Nanobody Substitutions Against a Bacterial Ribonuclease P Protein

The target is the ribonuclease P protein component from a Legionellales bacterium.

Target sequence, numbered sequentially from 1: MTASYLREGFRFYNRLQRPTEFAAVFASNNKSSDEVFLFLARKNGTDIARLGVTVPKRHITKAVDRNRAKRIIRESFRLQKKKLKGMDVVVLVKKEINKNKSKYADALNRHWEKVTE

Starting nanobody, numbered the same way: QVQLVESGGGSVQAGGSLRLSCAASGNGYRLDIVGWFRQGPGKEREGVASIFTSDGAAYYTDSVKGRFTISQDNAKNTIYLQMNSLKPEDTAMYFCAGLRLYTSGRGGPDDYIYWGRGTQVTVSS

Co-folded model of the target and the binder:
């Protein structure tokens, strides 16, 4: 239970942290976008997947709502980690997210697929 | 609204140098990352270099590393690309683009990536 439970987790080494990593993702010019999400991605030369999530206050003013948006995206990422091996992905939330998180599952999966091709 | 204007393009012989400028203006011009991209004839647009504006951390593609330098002048809201040892394969339309990752200030447009119109660089052999 414990070891298999941790395989799908979101660990600190799955986080984009360094400014040069964000700069590199932008320079790759690999993106997928809709009305709610902007995905930017880059192959990172490793066998791990990394994620950075930004939720601008100007679109989602309450912290609890921003944290919910982050959780929805991180959960989707965790379920796709094997597909995303070797990718750095930045996700920007462009609009308020509905409380019904199942509404976004298909859209997020389309974006993960698009940026890994 | 953020507006990006490139300048400094032109024609030069192989081995020469050019300096491109990207001036940012307008309401909400806090761009977290600014980059230079290029599109050669019949090719897709590719990234060249980028800079994280808060601390100056820079990234370069392998084909330009050691020859190009990206830098910033915060007093003038301008990002530069110094291009040295130019080669014919560097011939392209060069675009400045900016990315707004984090919230600062109130209101503003929904766009997160802002593009300039481009400036032509031609390197003859």

Every structure described here is a computed model, and whether a change raises, lowers or preserves binding is likewise a computational judgement, not a measurement.

Q: Is the F52L/R100Y/G108R variant worth pursuing for binding? In the starting nanobody, which is the first parent sequence, F52 in CDR2 packs against the target's P19 and F22. R100 in CDR3 sits near the target's R58, positive charge facing positive charge. G108, also in CDR3, has no steady contact.

A: No, it is predicted to bind much worse, so the parent sequence stays as it is. L52 keeps P19 but trades F22 for T20, while Y100 and R108 find no steady partner. The binder also shifts in the model, and its F37 loses A27 and N29. Swapping an aromatic ring for a smaller aliphatic chain beside F22 may contribute, but three substitutions arrive together and none can be singled out.

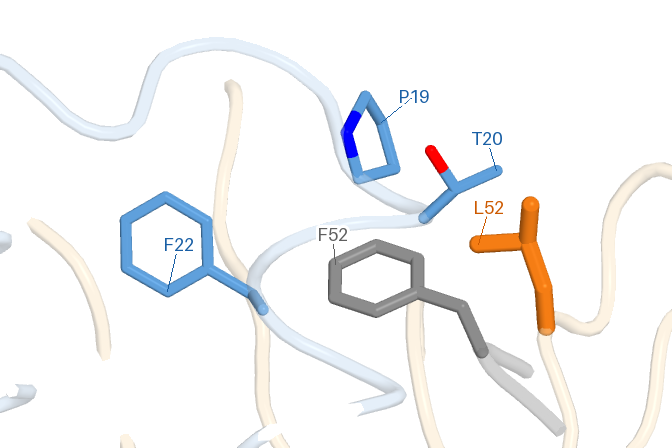
Close-up of F52L near target residues P19, T20 and F22, with the old side chain in gray, the new one in orange and the target's residues in blue. Each close-up shows one of several predicted models, with close polar atoms joined by dashes; the discussion ignores those that don't recur across predictions.

Q: Tell me whether G35A/Y59K/Y112G affects how the binder binds the target. G35 in CDR1 lies lightly against the target's F26. Y59 in CDR2 packs on A23, A24, A27 and R42. Y112 in CDR3 packs on R58, H59, L92 and K94, and hydrogen-bonds to H59.

A: It seems to: predicted binding weakens greatly, and the parent sequence is kept. The model gives no placement of this variant that can be trusted, so its new contacts can't be read. A likely reason is the loss of two tyrosines with broad contacts, one replaced by a charged lysine and the other by a glycine with no side chain. The round doesn't separate their effects, or that of G35A.

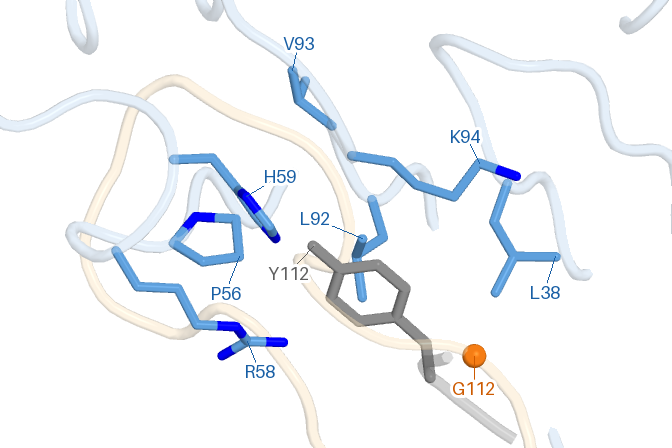
Close-up of Y112G, laid onto the earlier design's pose, near target residues L38, P56, R58, H59, L92, V93 and K94.

Q: Is the target predicted to be bound less tightly after D55S? D55 is in CDR2, where it packs against the target's P19.

A: No, the prediction is tighter binding, and D55S joins the parent sequence. S55 still packs on P19, and in CDR3 the binder's T103 gains a hydrogen bond to the target's R58. Serine is smaller than aspartate and uncharged, which probably suits a nonpolar proline better.

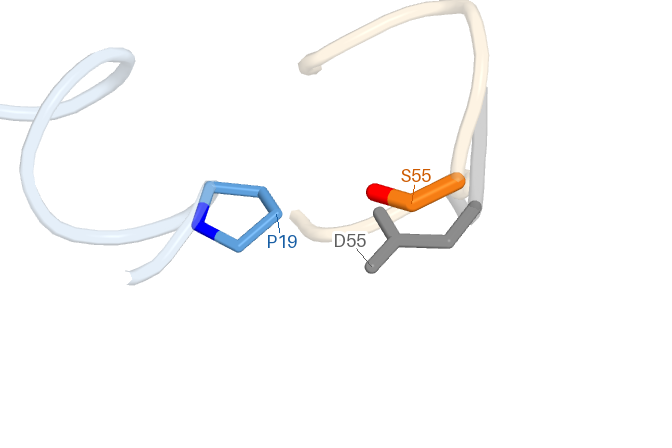
Close-up of D55S near target residue P19.

Q: Is the Y102G variant worth pursuing for binding? Y102 is in CDR3, and its side chain packs on the target's T54.

A: No, it is expected to bind much worse, and the parent sequence doesn't change. G102 still reaches T54, but only through a backbone hydrogen bond. R45 gains a backbone hydrogen bond to N29, yet packing is lost elsewhere: F37 on N29, S55 on P19 and L99 on L40. The missing aromatic ring is a plausible cause in this parent.

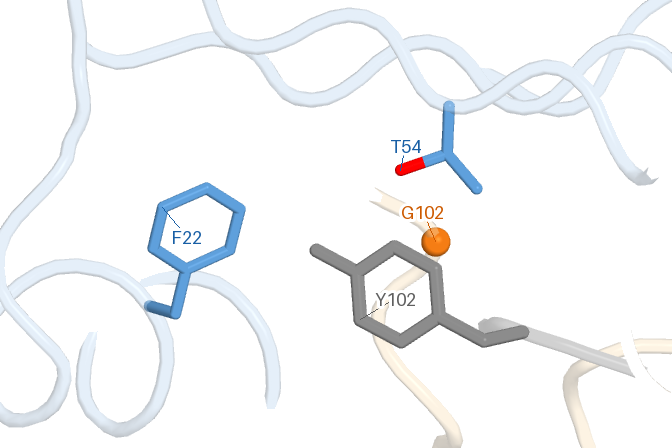
Close-up of Y102G near target residues F22 and T54.

Q: Tell me whether F52Y/R100D/Y102G affects how the binder binds the target. F52 packs on P19 and F22, R100 sits close to the like-charged R58, and Y102 packs on T54.

A: It seems to: binding is predicted to improve, and all three substitutions enter the parent sequence. Y52 keeps both P19 and F22, D100 forms a salt bridge with R58, and G102 only grazes P56 and R58. T103 gives up its contacts with R58. Replacing a repelled positive charge with an attracted negative one is a sensible explanation, though F52Y could also help. Y102G, so costly alone, is evidently tolerated in this company.

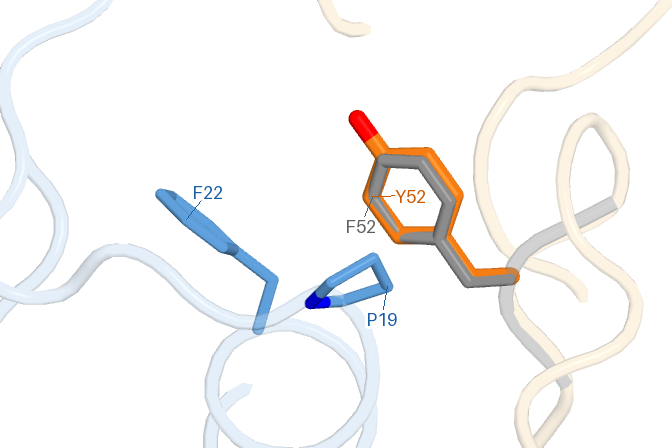
Close-up of F52Y near target residues P19 and F22.

Q: Is the target predicted to be bound less tightly after T103I/G108R/P109G? All three positions are in CDR3. T103 and P109 now have no steady contact with the target, and G108 comes only lightly near R58.

A: No, more tightly, by the prediction, and the parent sequence takes up all three. I103 lightly meets T54, R108 stays at the edge of R58, and G109 lightly meets R58 and H59. Nearby, the backbone of L101 gains a hydrogen bond to T54, and Y112 now packs on R58 as well. These neighboring gains may account for the improvement, but the round doesn't show which substitution brings them about.

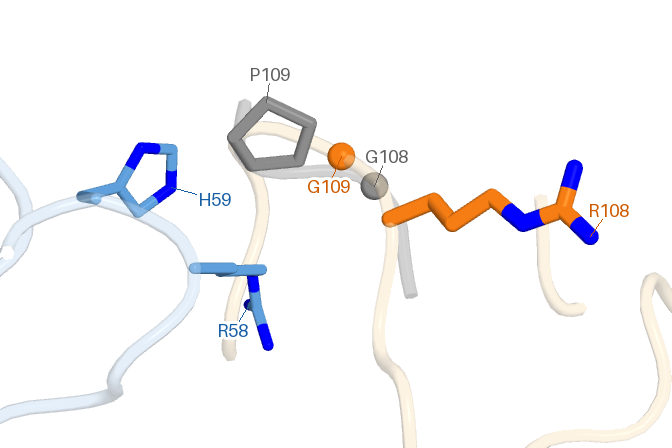
Close-up of P109G and G108R near target residues R58 and H59.

Q: Is the S50W variant worth pursuing for binding? S50 is in CDR2. Its side chain hydrogen-bonds to the backbone of the target's A23 and packs on the same residue.

A: No, it is predicted to bind much worse, so the parent sequence stands. W50 packs on P19, T20 and A23, but the hydrogen bond is gone and the binder shifts. I33 loses F22, A23 and F26. Tryptophan is far larger than serine and probably can't be taken in here without disturbing its neighbors.

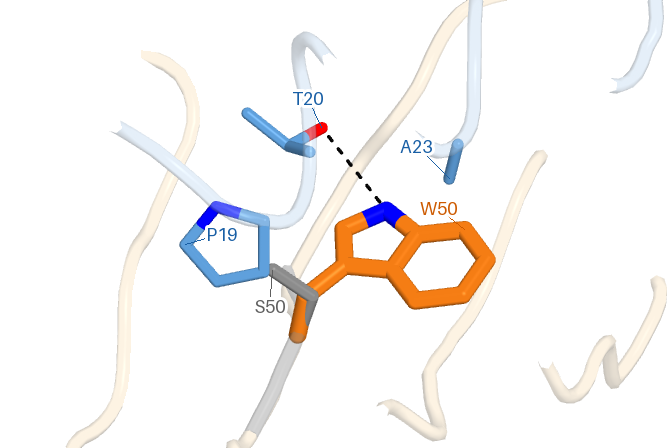
Close-up of S50W, with the old binder laid onto the new pose, near target residues P19, T20 and A23.

Q: Tell me whether S50P/Y59F/D110G affects how the binder binds the target. S50 makes the hydrogen bond to A23's backbone. Y59 packs on A23, A24, A27 and R42 and hydrogen-bonds to R42. D110 in CDR3 has a slight contact with H59.

A: It seems to: binding is expected to weaken greatly, and nothing is carried forward. P50 packs on A23 and A27, F59 keeps the tyrosine's packing without its hydrogen bond, and G110 has no steady contact. F37, Y112 and I113 each lose a contact too. Proline's side chain can't replace serine's hydrogen bond, which may matter, but the three effects remain entangled.

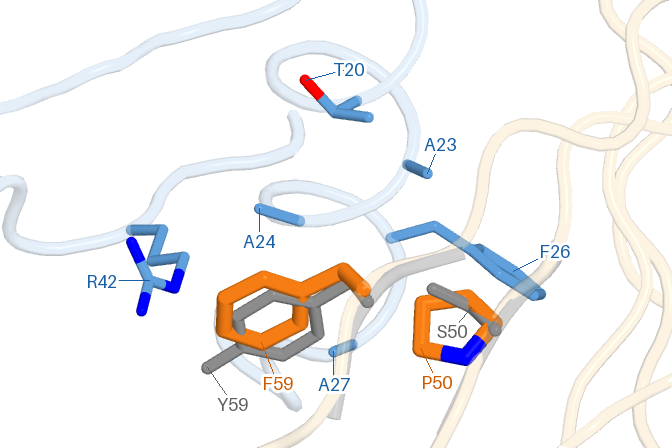
Close-up of Y59F and S50P near target residues T20, A23, A24, F26, A27 and R42.

Q: Is the target predicted to be bound less tightly after D110S? This tests position 110 by itself, where the aspartate has only a slight contact with H59.

A: No, about equally tightly, according to the prediction, and the parent sequence is kept. S110 has no steady contact with the target. So little was touching at this position that there was probably little to lose.

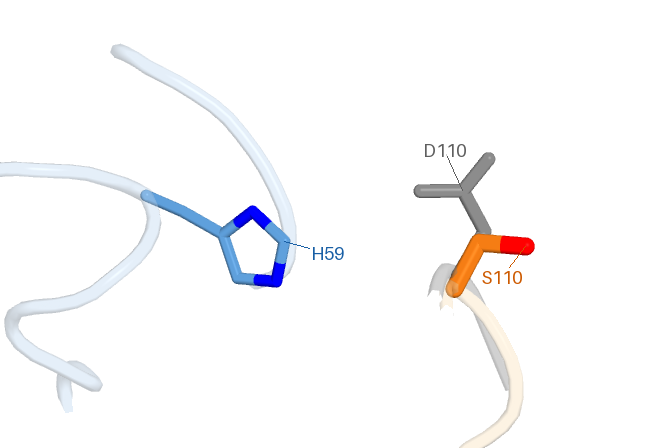
Close-up of D110S near target residue H59.

Q: Is the D111N variant worth pursuing for binding? D111, the next residue in CDR3, comes only marginally near the target's R58.

A: Not for binding; it is predicted to be roughly unchanged, and the parent sequence stays. N111 makes no steady contact. The negative charge is removed at little apparent cost, presumably because D111 was never firmly engaged with R58.

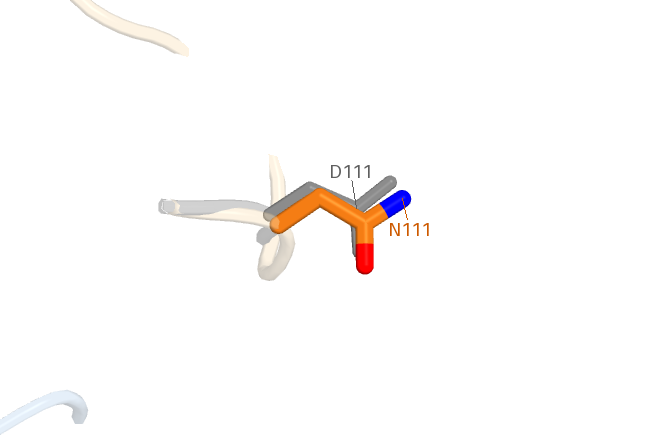
Close-up of D111N, where no target residue is close enough to be drawn.

Q: Tell me whether A58L affects how the binder binds the target. A58 is in CDR2 and lies at the margin of T20.

A: It doesn't appear to: predicted binding is about the same, and the parent sequence is retained. L58 touches T20 no more firmly than alanine did, so its added bulk seems to find nothing to pack on. Nearby, Y59 loses its hydrogen bond to R42, while the backbone of G109 gains one to R58.

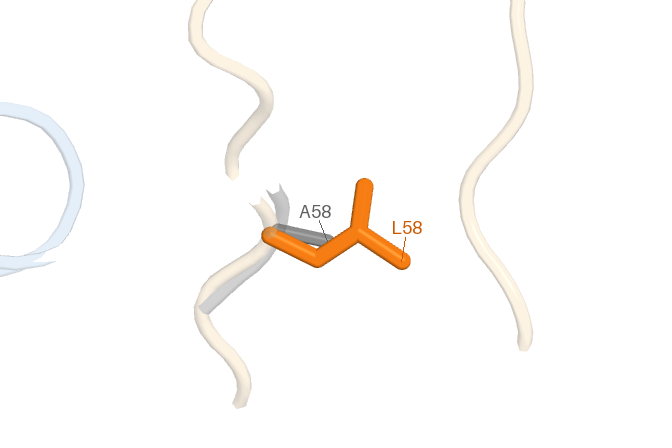
Close-up of A58L, where no target residue is close enough to be drawn.

Q: Is the target predicted to be bound less tightly after G35E? G35 is in CDR1, lightly against the target's F26.

A: Yes, much less tightly, the prediction says, and the parent sequence is unchanged. E35 does gain contacts, with a hydrogen bond to T20 and packing on T20 and A23. But the binder shifts: I33 gives up A23 and F26, and F37 gives up F26. A large, charged side chain is probably a poor guest beside a phenylalanine, whatever new partners it finds.

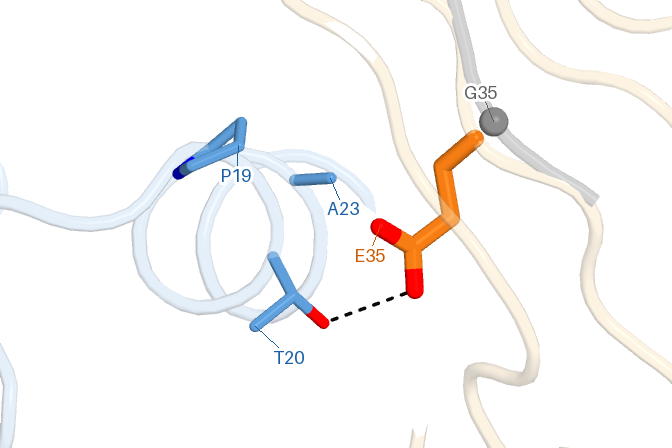
Close-up of G35E, with the old binder laid onto the new pose, near target residues P19, T20 and A23.

Q: Is the G102L/G109A/Y112D variant worth pursuing for binding? G102 lies lightly near P56 and R58, and G109 near R58 and H59. Y112 hydrogen-bonds to R58 and H59 and packs on R58, L92 and K94.

A: No, it is modelled as binding much worse, so none of it is kept. L102 makes a backbone hydrogen bond to R58, A109 lightly meets K31, S33 and K94, and D112 forms a salt bridge with K94. The binder shifts, and I33, Y52 and A97 each lose packing. One salt bridge probably doesn't repay the loss of tyrosine's broad aromatic surface, though the other two substitutions may share the blame.

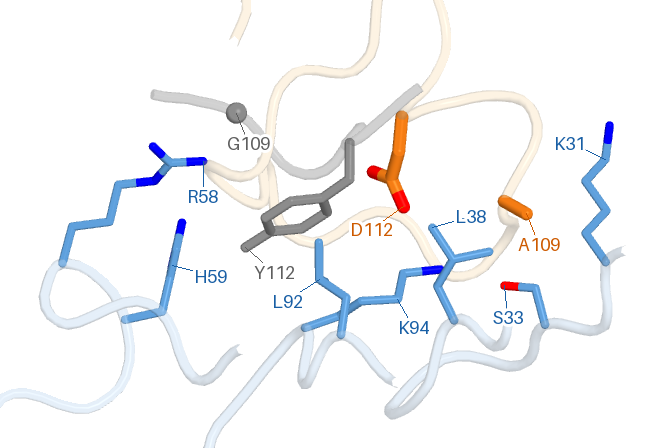
Close-up of Y112D and G109A near target residues K31, S33, L38, R58, H59, L92 and K94.

Q: Tell me whether G35D/S50G/I113Y affects how the binder binds the target. G35 lies lightly by F26, S50 hydrogen-bonds to A23's backbone, and I113 in CDR3 packs on the target's L38.

A: It seems to: binding is predicted to weaken greatly, and the parent sequence remains. The modelled placement is too uncertain for new contacts to be read. Glycine has no side chain with which to make serine's hydrogen bond, which is one possible reason, but the charge at 35 and the larger ring at 113 can't be excluded.

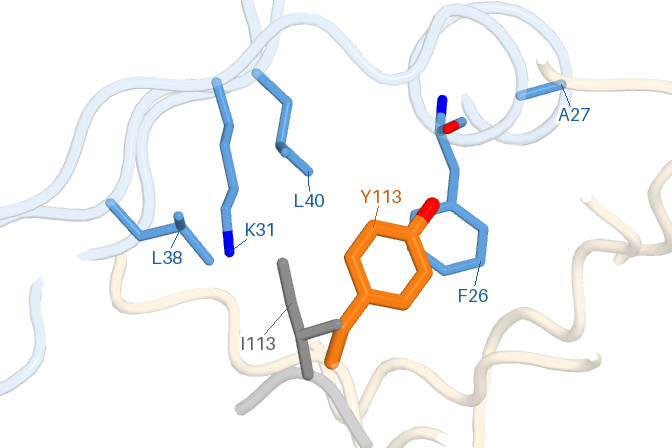
Close-up of I113Y, laid onto the earlier design's pose, near target residues F26, A27, K31, L38 and L40.

Q: Is the target predicted to be bound less tightly after G102D? Here position 102 changes alone, from a glycine only lightly in touch with P56 and R58.

A: Yes, less tightly, by the prediction, and glycine stays in the parent sequence. D102 packs on P56 and R58 and forms a salt bridge with R58, and the backbone of G109 gains a hydrogen bond to R58. These are all gains, so the contacts don't explain the weaker result.

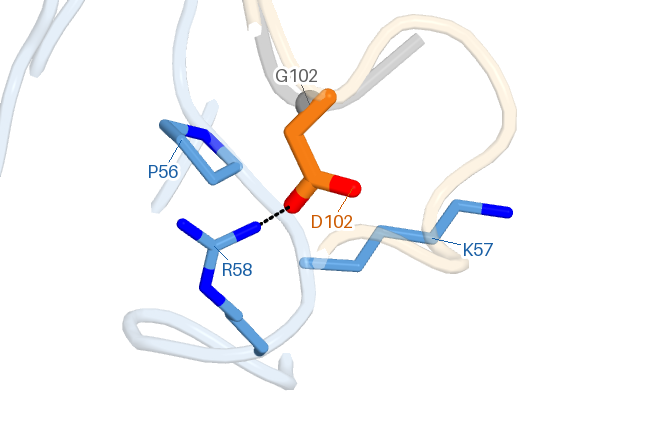
Close-up of G102D near target residues P56, K57 and R58.

Q: Is the Y52L/D100P/D111E variant worth pursuing for binding? Y52 packs on P19 and F22, D100 holds its salt bridge with R58, and D111 is marginally near R58.

A: No, much worse binding is expected, and the parent sequence is kept. L52 packs on P19, T20 and A23 but no longer on F22. P100 has no steady contact, and the backbone of E111 hydrogen-bonds to that of V55. The binder shifts, and F37, S55 and Y59 lose contacts. Proline carries no charge to pair with R58, a likely part of the loss, alongside the missing ring at 52.

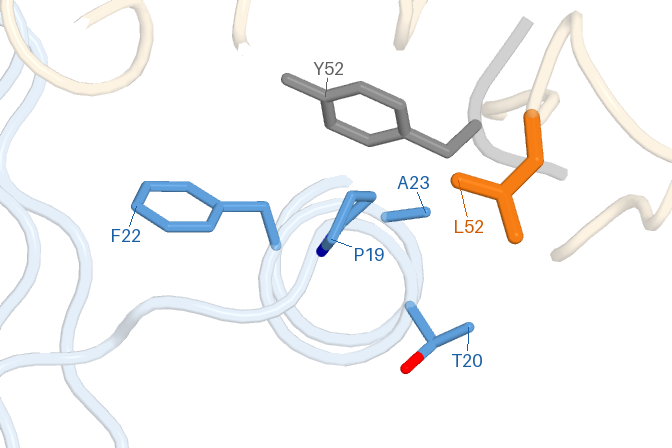
Close-up of Y52L near target residues P19, T20, F22 and A23.

Q: Tell me whether Y52F/G102L/G109D affects how the binder binds the target. Y52 packs on P19 and F22, while G102 and G109 make only light contacts around P56, R58 and H59.

A: It seems to: predicted binding weakens greatly, and the parent sequence stands. F52 keeps both P19 and F22, L102 only brushes R58, and D109 has no steady contact. D100 loses its salt bridge with R58, L101 its backbone hydrogen bond to T54, and A97 its packing on F26. With the contacts at 52 intact, the disturbed CDR3 looks the likelier source of the loss.

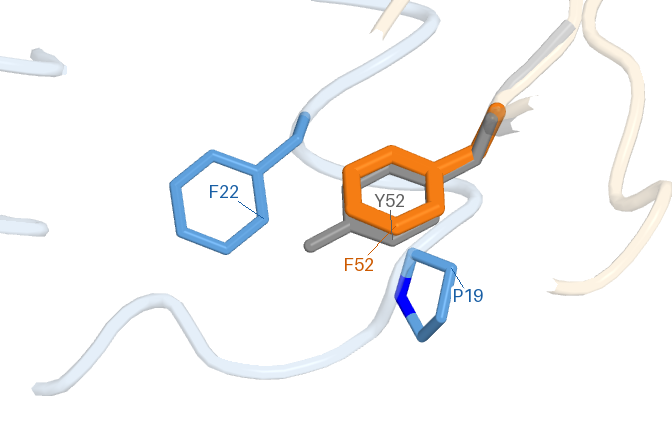
Close-up of Y52F near target residues P19 and F22.

The best design overall is the parent sequence as it now stands, carrying F52Y, D55S, R100D, Y102G, T103I, G108R and P109G. It is predicted to bind far better than the starting nanobody.

Final sequence: QVQLVESGGGSVQAGGSLRLSCAASGNGYRLDIVGWFRQGPGKEREGVASIYTSSGAAYYTDSVKGRFTISQDNAKNTIYLQMNSLKPEDTAMYFCAGLDLGISGRGRGDDYIYWGRGTQVTVSS

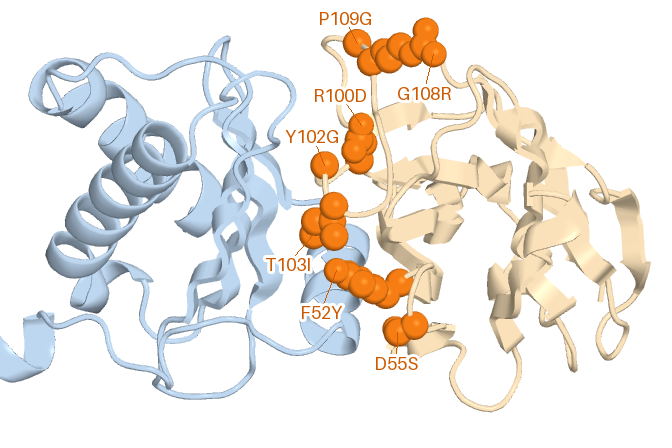
The whole final complex, with the target in pale blue, the binder in pale orange and the side chains that differ from the start shown as orange spheres.

What does this target want from a binder? The predictions favor an aromatic side chain at 52, against P19 and F22; both rounds that put leucine there do much worse, though always with other changes. At 55, next to P19, a small uncharged serine is preferred to aspartate. Position 50 favors serine, whose side chain reaches A23's backbone: tryptophan fails alone, and proline and glycine fail in combinations. Position 35 favors glycine, since glutamate there is costly by itself.

Around the target's R58, a negative charge at 100 looks better than a positive one, although no round tests it alone. More acid is not automatically better, as G102D shows. Glycine at 102 depends on its surroundings, harmful in one parent and accepted in a later one. Y112 and Y59 offer broad contact surfaces worth keeping; the evidence comes only from combined changes, and Y59's hydrogen bond to R42 seems dispensable, since A58L loses it at no predicted cost. I33, F37, A97, L99 and I113 supply nonpolar packing, mostly around F26, L38 and L40, but only I113 is ever substituted, and never alone.

Positions 58, 110 and 111 tolerate the single changes tried, which makes them reasonable places to adjust other properties. The things to avoid are bulk or charge pressed into the tight CDR1 and CDR2 positions, and the assumption that a new contact means better binding: several variants gain one and are still predicted to bind worse.